User: How can a small helical binder cover the greasy side chains of a site that also carries charges? The target is the bacterial transcriptional regulator MntR.

Target sequence: MQKNAVLTASQEDYLEAIYQISADKMAARAKDIANFLDVKASSVTGALRTLSSFGLVNYAPYDLITLTKEGKAVAEEIVRRHLALQEFLVSVLGVDAKEADEAACKMEHSVPKNIVDRFIQYADYVKRCPKGGITWDSGFGYYCKHGCTQEEGCSHCKDGCTNKD

Starting minibinder: GEEEEKERIRREINEYLRKLIPFAPDKSDERYVRYQALPIRKDIEKMSLEELKKLRNMLSIMVAPAKKAYEKREAEKN

The predicted pose of the binder on its target:
Amino acid sequence: MQKNAVLTASQEDYLEAIYQISADKMAARAKDIANFLDVKASSVTGALRTLSSFGLVNYAPYDLITLTKEGKAVAEEIVRRHLALQEFLVSVLGVDAKEADEAACKMEHSVPKNIVDRFIQYADYVKRCPKGGITWDSGFGYYCKHGCTQEEGCSHCKDGCTNKD
Amino acid sequence: GEEEEKERIRREINEYLRKLIPFAPDKSDERYVRYQALPIRKDIEKMSLEELKKLRNMLSIMVAPAKKAYEKREAEKN
């Protein structure tokens, strides 16, 4: 079993699909995956064989497909990236939710983890400090120039934080 | 060489960041996007070639939807 296999965007889409179908139906079938991804059944069969060989999916009894512990961890990270990118596009750039979802789907497979983390921190800052006034500094993360920390949030910015900088 | 390729991609990244700033829906968000771009610019000096290519691709995907949203908001003001 290879822990550090590099997955294609398509393979990541399959893991995400299985993850989301399983949350709704307890387990996935090849037909459900094909419908979810709008692909042919033969494509699903091939992708599942490859993902099984990587130790990321199982064939359970009654032709059910489940994620291994490792497969679930990969799927959860992909979902985290998607939501972070979508939130940034909507909250910071004002993109319509549907178009933000589509753009996030295109980006989620190639974005470095550390870059995603910066966008998450920025989107979180926007929710807590809508007026701005926080400066990113490498190695320190976001902080309010009024002394608030990320853990505390920034109550001063909700009350019309004065920004003279 | 590799360092020349990195520097070219860094320039492309900076251009995408400059395009995104005016698409922010609010003046305070525009200023904050500019502040956010500063830390990314510092980070790209330390990124590998592969990381730079990935970041460039991500930013290029953001430009069109951000521009479309901006144009829609400007049309609705009229």
């Amino acid at each position: 079993m290879q822990k550090n296999a590099v997955l294609t965007a398509s393979q990541e889409d399959y893991l995400e699909a299985i993850y989301q179908i399983s949350a709704d139906k307890m387990a996935a079938r090849a037909k459900d995956i094909a419908n979810f991804l709008d692909v042919k059944a033969s494509s699903v069969t091939g992708a599942l064989r490859t993902l099984s060989s990587f130790g990321l999916v199982n064939y359970a009894p009654y032709d059910l497909i489940t994620l291994t512990k490792e497969g679930k961890a990969v799927a959860e990270e992909i979902v985290r990236r998607h939501l972070a990118l979508q939130e940034f596009l909507v909250s910071v750039l004002g993109v319509d939710a549907k178009e933000a979802d589509e753009a996030a789907c295109k980006m989620e497979h190639s974005v470095p983890k550390n870059i995603v983390d910066r966008f998450i921190q920025y989107a979180d800052y926007v929710k807590r400090c809508p007026k701005g006034g926080i400066t990113w500094d490498s190695g320190f993360g976001y902080y309010c120039k009024h002394g608030c920390t990320q853990e505390e949030g920034c109550s001063h910015c909700k009350d019309g934080c004065t920004n003279k900088d | 060489g590799e360092e020349e390729e990195k520097e070219r991609i860094r320039r492309e990244i900076n251009e995408y960041l400059r395009k995104l700033i005016p698409f922010a829906p609010d003046k305070s968000d525009e200023r904050y996007v500019r502040y956010q771009a500063l830390p990314i610019r510092k980070d790209i000096e330390k990124m590998s070639l592969e990381e730079l290519k990935k970041l460039r691709n991500m930013l290029s995907i953001m430009v069109a939807p951000a521009k479309k949203a901006y144009e829609k908001r400007e049309a609705e003001k009229n």

Model: The binder's third helix lies against target Phe88, Leu89, Met107 and Phe119, while its second reaches target Tyr122 and Tyr142. The structures and binding effects described here are computed predictions, not experimental measurements.

User: With the starting design as the reference, what does changing binder asparagine 57 to aspartate do?

Model: The variant scores level with the reference and is not kept. Asn57 only grazes target Ser110, and Asp57 has no lasting contact, so little seems at stake.

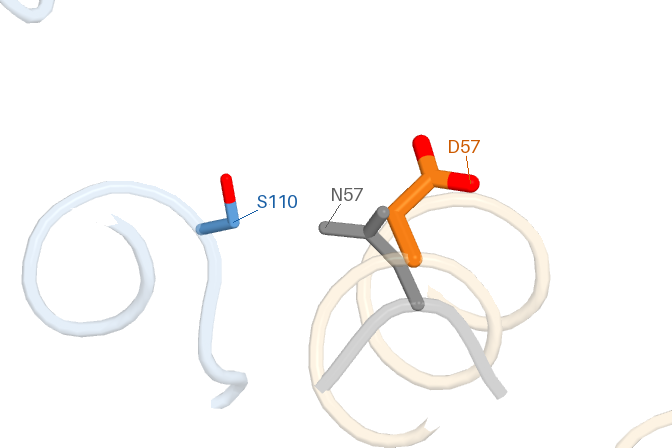
Asparagine 57 to aspartate near target Ser110, with the old side chain gray, the new one orange and target residues blue. Throughout, dashed lines are the polar contacts of just the one model drawn; a bond that most other predictions lack is treated as absent in the text.

User: What about aspartate 43 to glutamine with methionine 47 to arginine?

Model: The pair is predicted to be severely damaging and is dropped. In the reference, Asp43 forms a salt bridge with target Arg118, and Met47 rests on target Ile115. The variant cannot be placed reliably. Removing an acid and adding a positive charge near an arginine may be responsible, but neither edit is isolated.

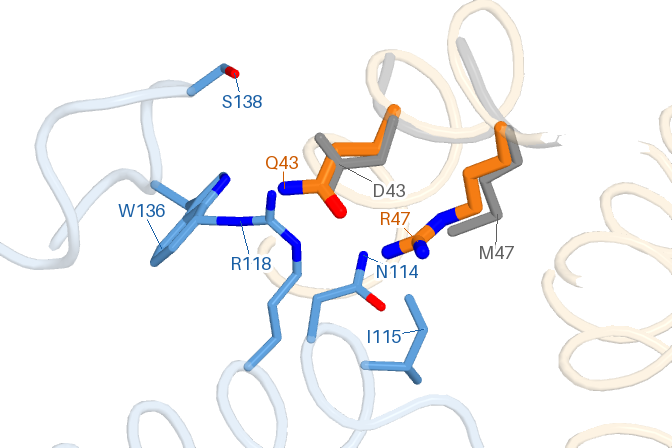
Aspartate 43 to glutamine and methionine 47 to arginine, overlaid on the earlier pose near target Ile115 and Arg118.

User: And lysine 68 to methionine?

Model: This comes out far behind in the prediction, so the reference stands. Lys68 forms a salt bridge with target Glu99, which neutral methionine cannot do. That loss is a plausible cause, though the variant has no dependable pose to inspect.

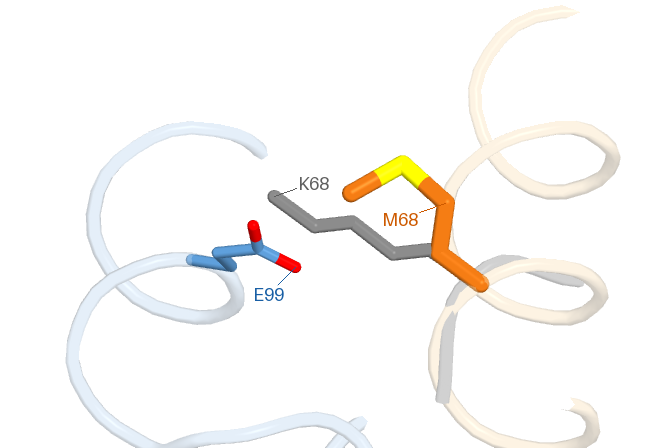
Lysine 68 to methionine, overlaid on the earlier pose beside target Glu99.

User: How does proline 25 to isoleucine fare?

Model: The modelled interface improves, making this the reference. Pro25, in a binder loop, touches target Leu93. Ile25 contacts target Val92, Leu93 and Gly94 and makes a backbone-to-backbone hydrogen bond with Val92. Proline lacks an amide hydrogen and restricts the backbone, so replacing it may permit that pairing.

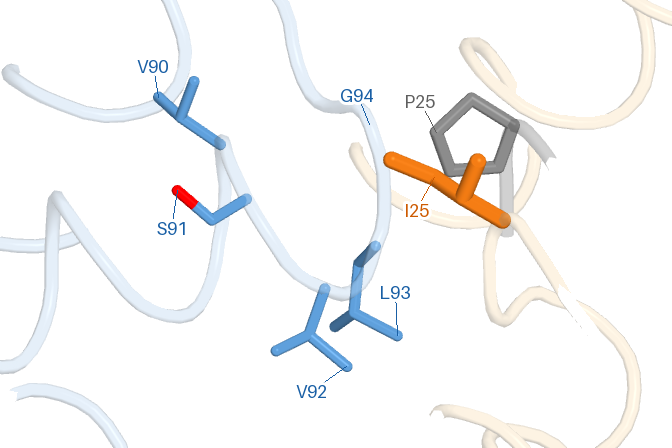
Proline 25 to isoleucine beside target Val92, Leu93 and Gly94.

User: Leucine 20 to phenylalanine, with lysine 54 to arginine?

Model: The predicted result is about the same, and neither is kept. In the first helix, Phe20 leans on target Leu93, which Leu20 only brushes. Arg54 retains the contact with target Ser110 and adds Pro112. However, the pose shifts, parting binder Tyr32 from target Tyr122 and binder Met47 from target Pro112, perhaps cancelling the gains.

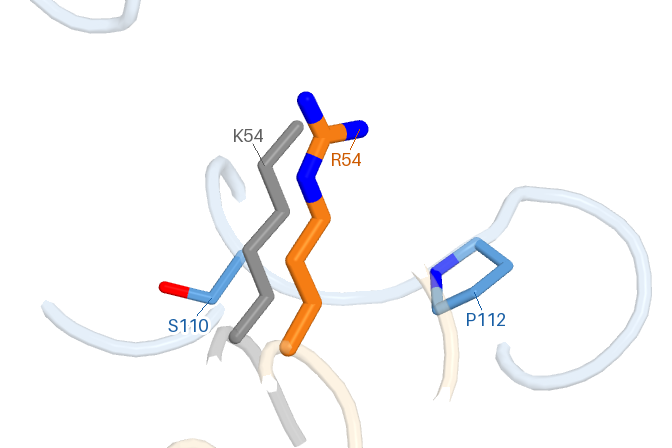
Lysine 54 to arginine beside target Ser110 and Pro112.

User: What happens with tyrosine 35 to phenylalanine?

Model: It scores above the reference and replaces it. Tyr35, in the second helix, touches target Trp136 and Gly139. In a shifted pose, Phe35 meets target Phe88, Val92 and Tyr122, and its backbone hydrogen-bonds to Tyr122, which binder Tyr32 leaves. Shedding the hydroxyl probably suits these nonpolar surroundings.

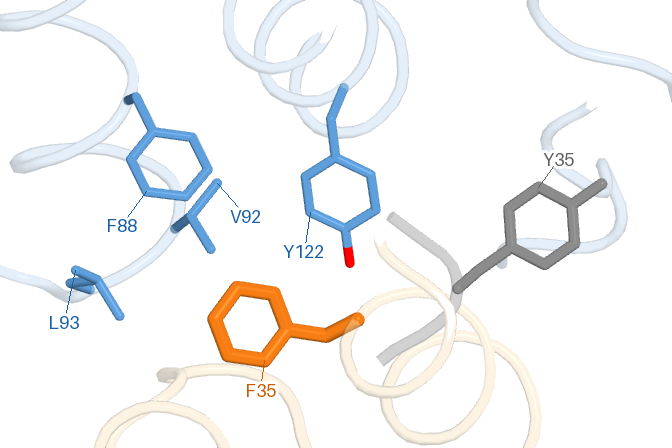
Tyrosine 35 to phenylalanine near target Phe88, Val92 and Tyr122, with the old binder overlaid on the new pose.

User: And tyrosine 32 to methionine?

Model: The edit is predicted to be tolerated, without displacing the reference. Neither side chain holds a steady target contact. The binder shifts, bringing Ile25 onto target Leu93 but taking Phe35 off target Tyr122.

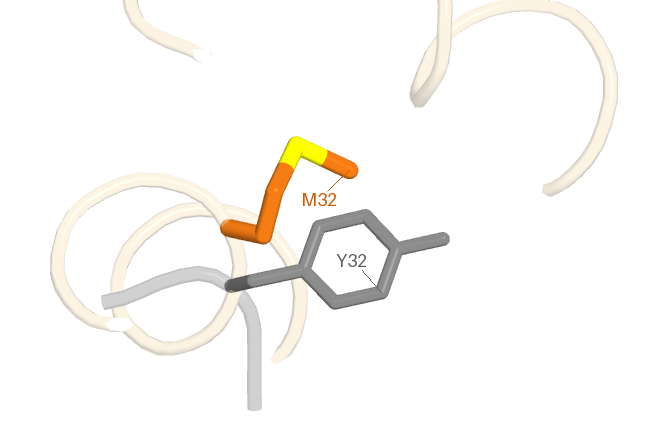
Tyrosine 32 to methionine, with no target residue close enough to draw.

User: What about tyrosine 32 to methionine together with glutamine 36 to phenylalanine?

Model: This is predicted to boost binding, and both edits carry forward. Neither position engages the target steadily in the reference. After another shift, Met32 contacts target Val92 and Tyr122, with a backbone hydrogen bond to the latter, while Phe36 nestles among target Phe88, Arg118, Phe119 and Tyr122. Binder Phe35 trades target Val92 for Tyr125. Since Met32 alone is neutral, the new ring in this aromatic patch probably drives the gain, possibly with help from the methionine.

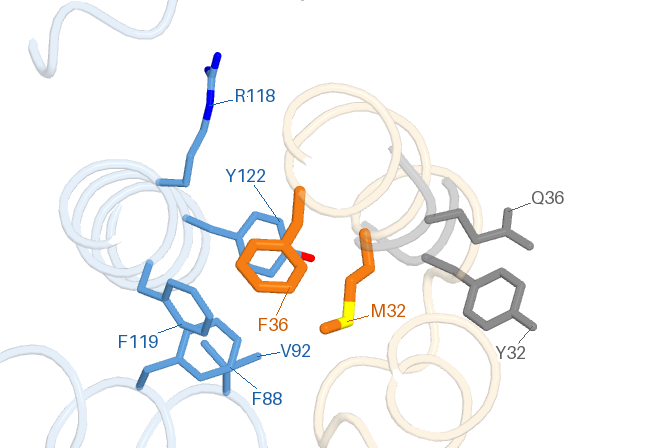
Glutamine 36 to phenylalanine and tyrosine 32 to methionine near target Phe88, Phe119 and Tyr122, with the old binder overlaid on the new pose.

User: Arginine 34 to tyrosine, with proline 65 to valine?

Model: The variant comes out ahead in the prediction and becomes the reference. Arg34 has no stable partner, whereas Tyr34 lies against target Ile134 and Tyr142. Pro65 touches target Val95 and Glu99; Val65 keeps only Val95. Elsewhere, binder Leu20, Met32 and Ile40 gain nonpolar contacts, while Ile61 loses target Ala103 and Lys106. Either the aromatic packing or removing proline from the third helix could help, and their contributions cannot be separated.

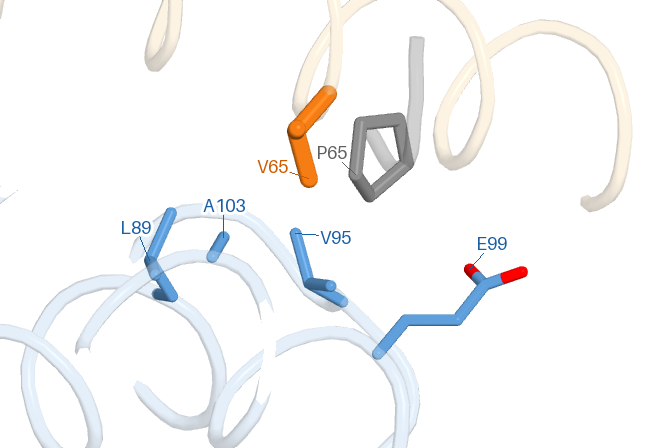
Proline 65 to valine near target Leu89, Val95, Glu99 and Ala103.

User: What does glutamate 30 to glutamine do?

Model: The prediction hardly moves, so Glu30 stays. Both residues merely skim target Ile134, suggesting that this charge matters little.

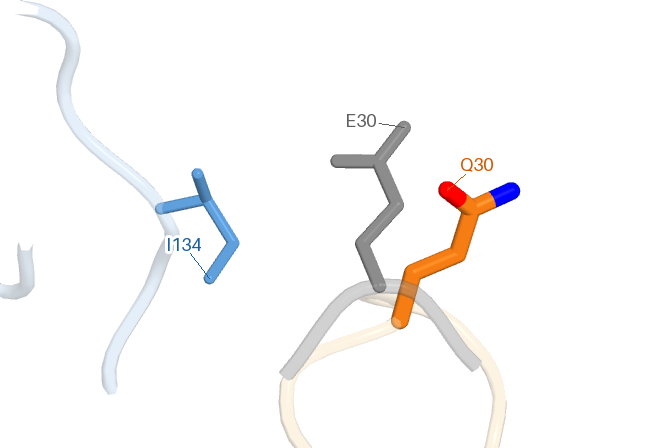
Glutamate 30 to glutamine beside target Ile134.

User: And lysine 54 to aspartate with serine 60 to alanine?

Model: They score on a par with the reference and are not retained. Position 54 touches target Ser110 with either charge, and position 60 has no steady contact before or after. Binder Arg31 loses its hydrogen bond to the backbone of target Pro130 at no evident cost.

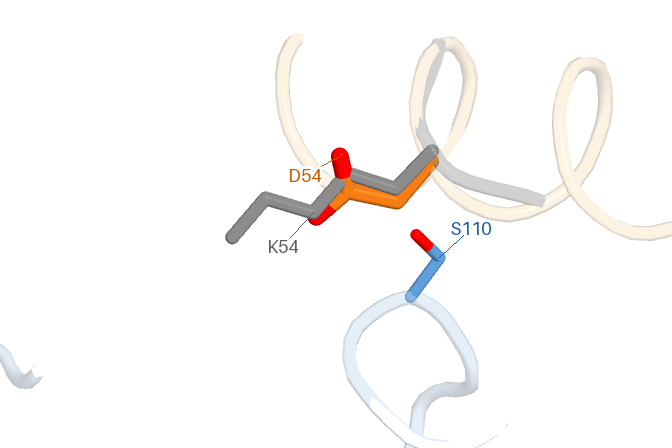
Lysine 54 to aspartate beside target Ser110.

User: How about alanine 66 to valine with arginine 73 to lysine?

Model: The pair is predicted to be tolerated, leaving the reference in place. Val66 touches target Leu93 as Ala66 does, and position 73 moves its hydrogen bond from the backbone of target Leu93 to that of Gly94. Binder Lys72 takes over the salt bridge to target Glu99 from Lys68, so that acid still has a partner, which may explain the tolerance.

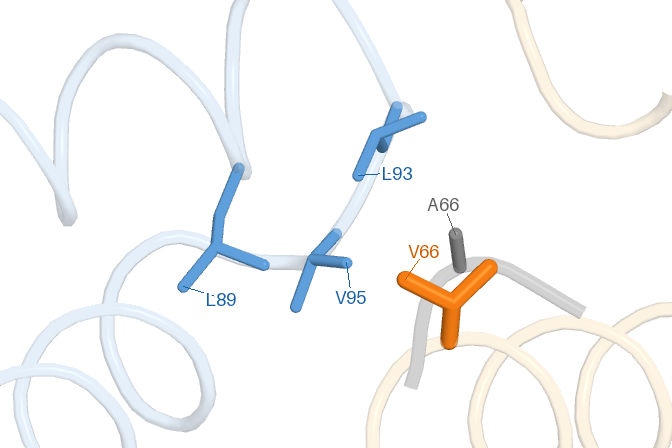
Alanine 66 to valine near target Leu89, Leu93 and Val95.

User: Glutamate 30 to glutamine, with phenylalanine 36 to glutamine?

Model: The modelled interface deteriorates, and both are dropped. The pose shifts, and Gln30 loses the faint contact with target Ile134. Gln36 still touches target Tyr122 and hydrogen-bonds to the backbone of Arg118, but gives up Phe88 and Phe119. Because Gln30 alone is neutral, lost aromatic packing is the likely cause.

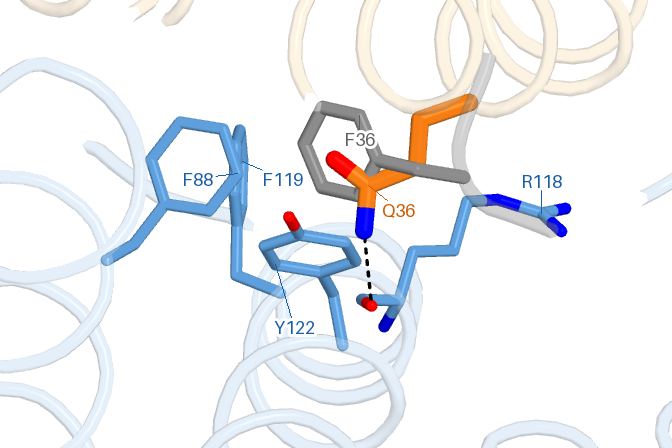
Phenylalanine 36 to glutamine among target Phe88, Arg118, Phe119 and Tyr122.

User: What follows from glutamate 50 to lysine?

Model: Predicted binding is essentially unchanged, as is the reference. This third-helix position has no persistent target contact with either charge.

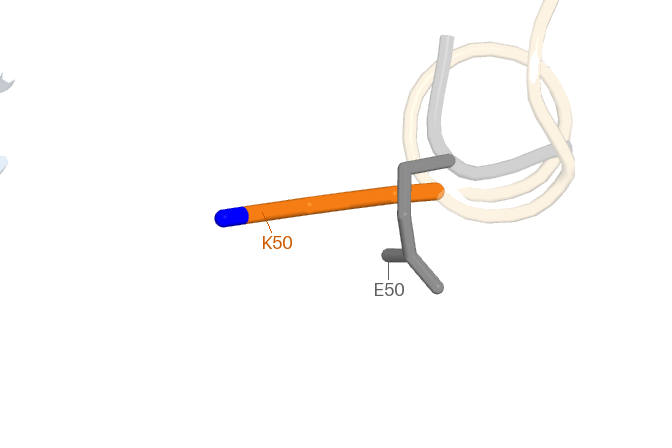
Glutamate 50 to lysine, with no target residue near enough to show.

User: And lysine 54 to aspartate alone?

Model: It comes out even in the prediction and is set aside. Contact with target Ser110 persists, and binder Arg31 again loses its bond to target Pro130.

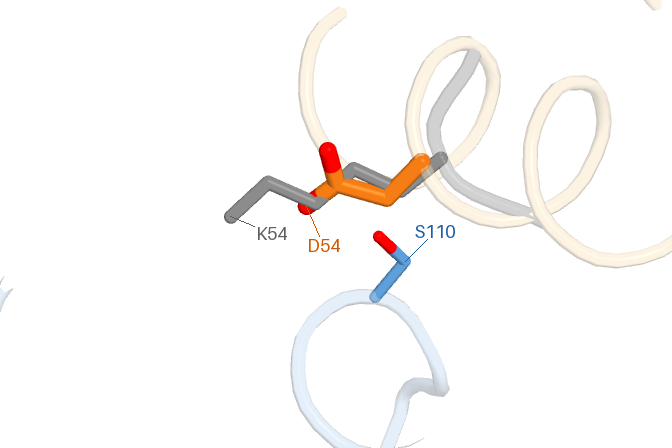
Lysine 54 to aspartate next to target Ser110.

User: Lysine 67 to glutamate?

Model: The variant scores alongside the reference, so Lys67 remains. Unlike neighbouring Lys68, neither residue here engages the target steadily, which probably makes the reversal harmless.

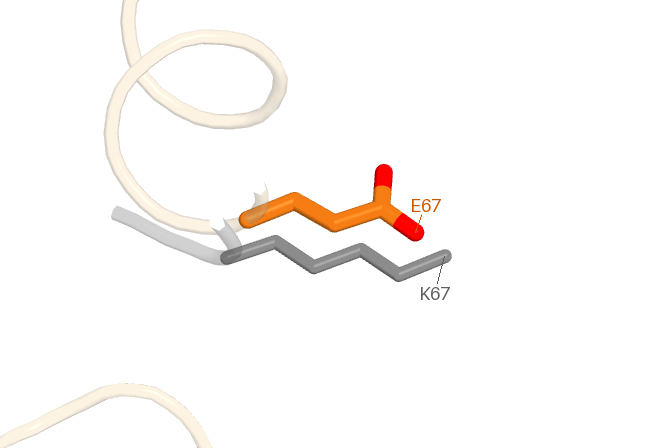
Lysine 67 to glutamate, with no target residue within drawing range.

User: What about arginine 31 to methionine?

Model: The modelled interface holds level, and the edit is not adopted. Arg31 lies against target Tyr125 and Ile134 and hydrogen-bonds to the backbones of Cys129 and Pro130. Met31 touches target Tyr125 and Tyr142 without those bonds, and binder Met32 and Phe35 lose some packing. The contacts do not explain why this costs so little.

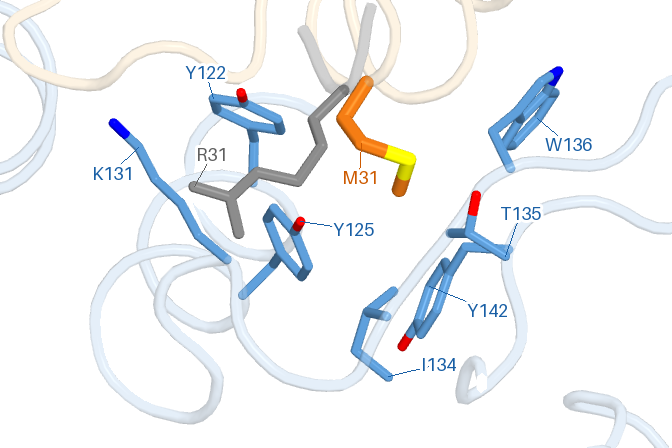
Arginine 31 to methionine near target Tyr125, Ile134 and Tyr142.

User: Which design is best overall?

Model: The one carrying Ile25, Met32, Tyr34, Phe35, Phe36 and Val65 scores far above the start, with a confidently predicted interface.

Its sequence: GEEEEKERIRREINEYLRKLIPFAIDKSDERMVYFFALPIRKDIEKMSLEELKKLRNMLSIMVAVAKKAYEKREAEKN

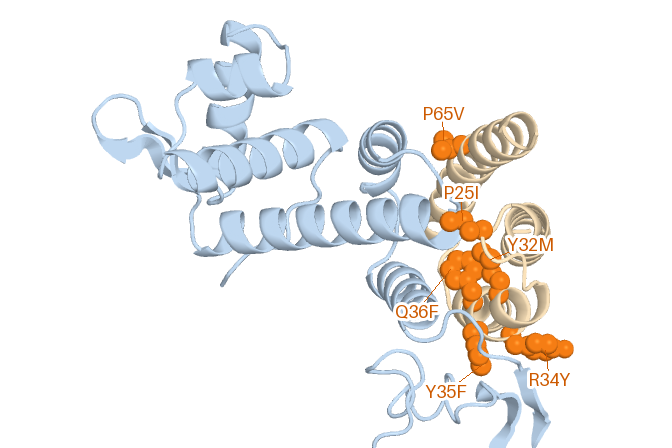
The final complex, with the target pale blue, the binder pale orange and side chains that differ from the start as orange spheres.

User: So what does this target want from a binder?

Model: The predictions favor aromatic side chains on the second helix: Phe36 against target Phe88, Phe119 and Tyr122, and Phe35 against target Tyr122, Tyr125, Ile134 and Tyr142. They also favor a loop residue at 25 whose backbone can pair with target Val92. Tyr34 and Val65 are supported only as a pair. On the third helix, Met58 and Met62 cover target Met107 and Phe119, though no variant tests them.

Around that nonpolar core, the predictions favor complementary charges: a lysine for target Glu99 and, less certainly, Asp43 for target Arg118. They argue against glutamine at 36, methionine at 68, and glutamine at 43 combined with arginine at 47. Charge changes at binder positions 30, 31, 50, 54, 57 and 67 make little predicted difference.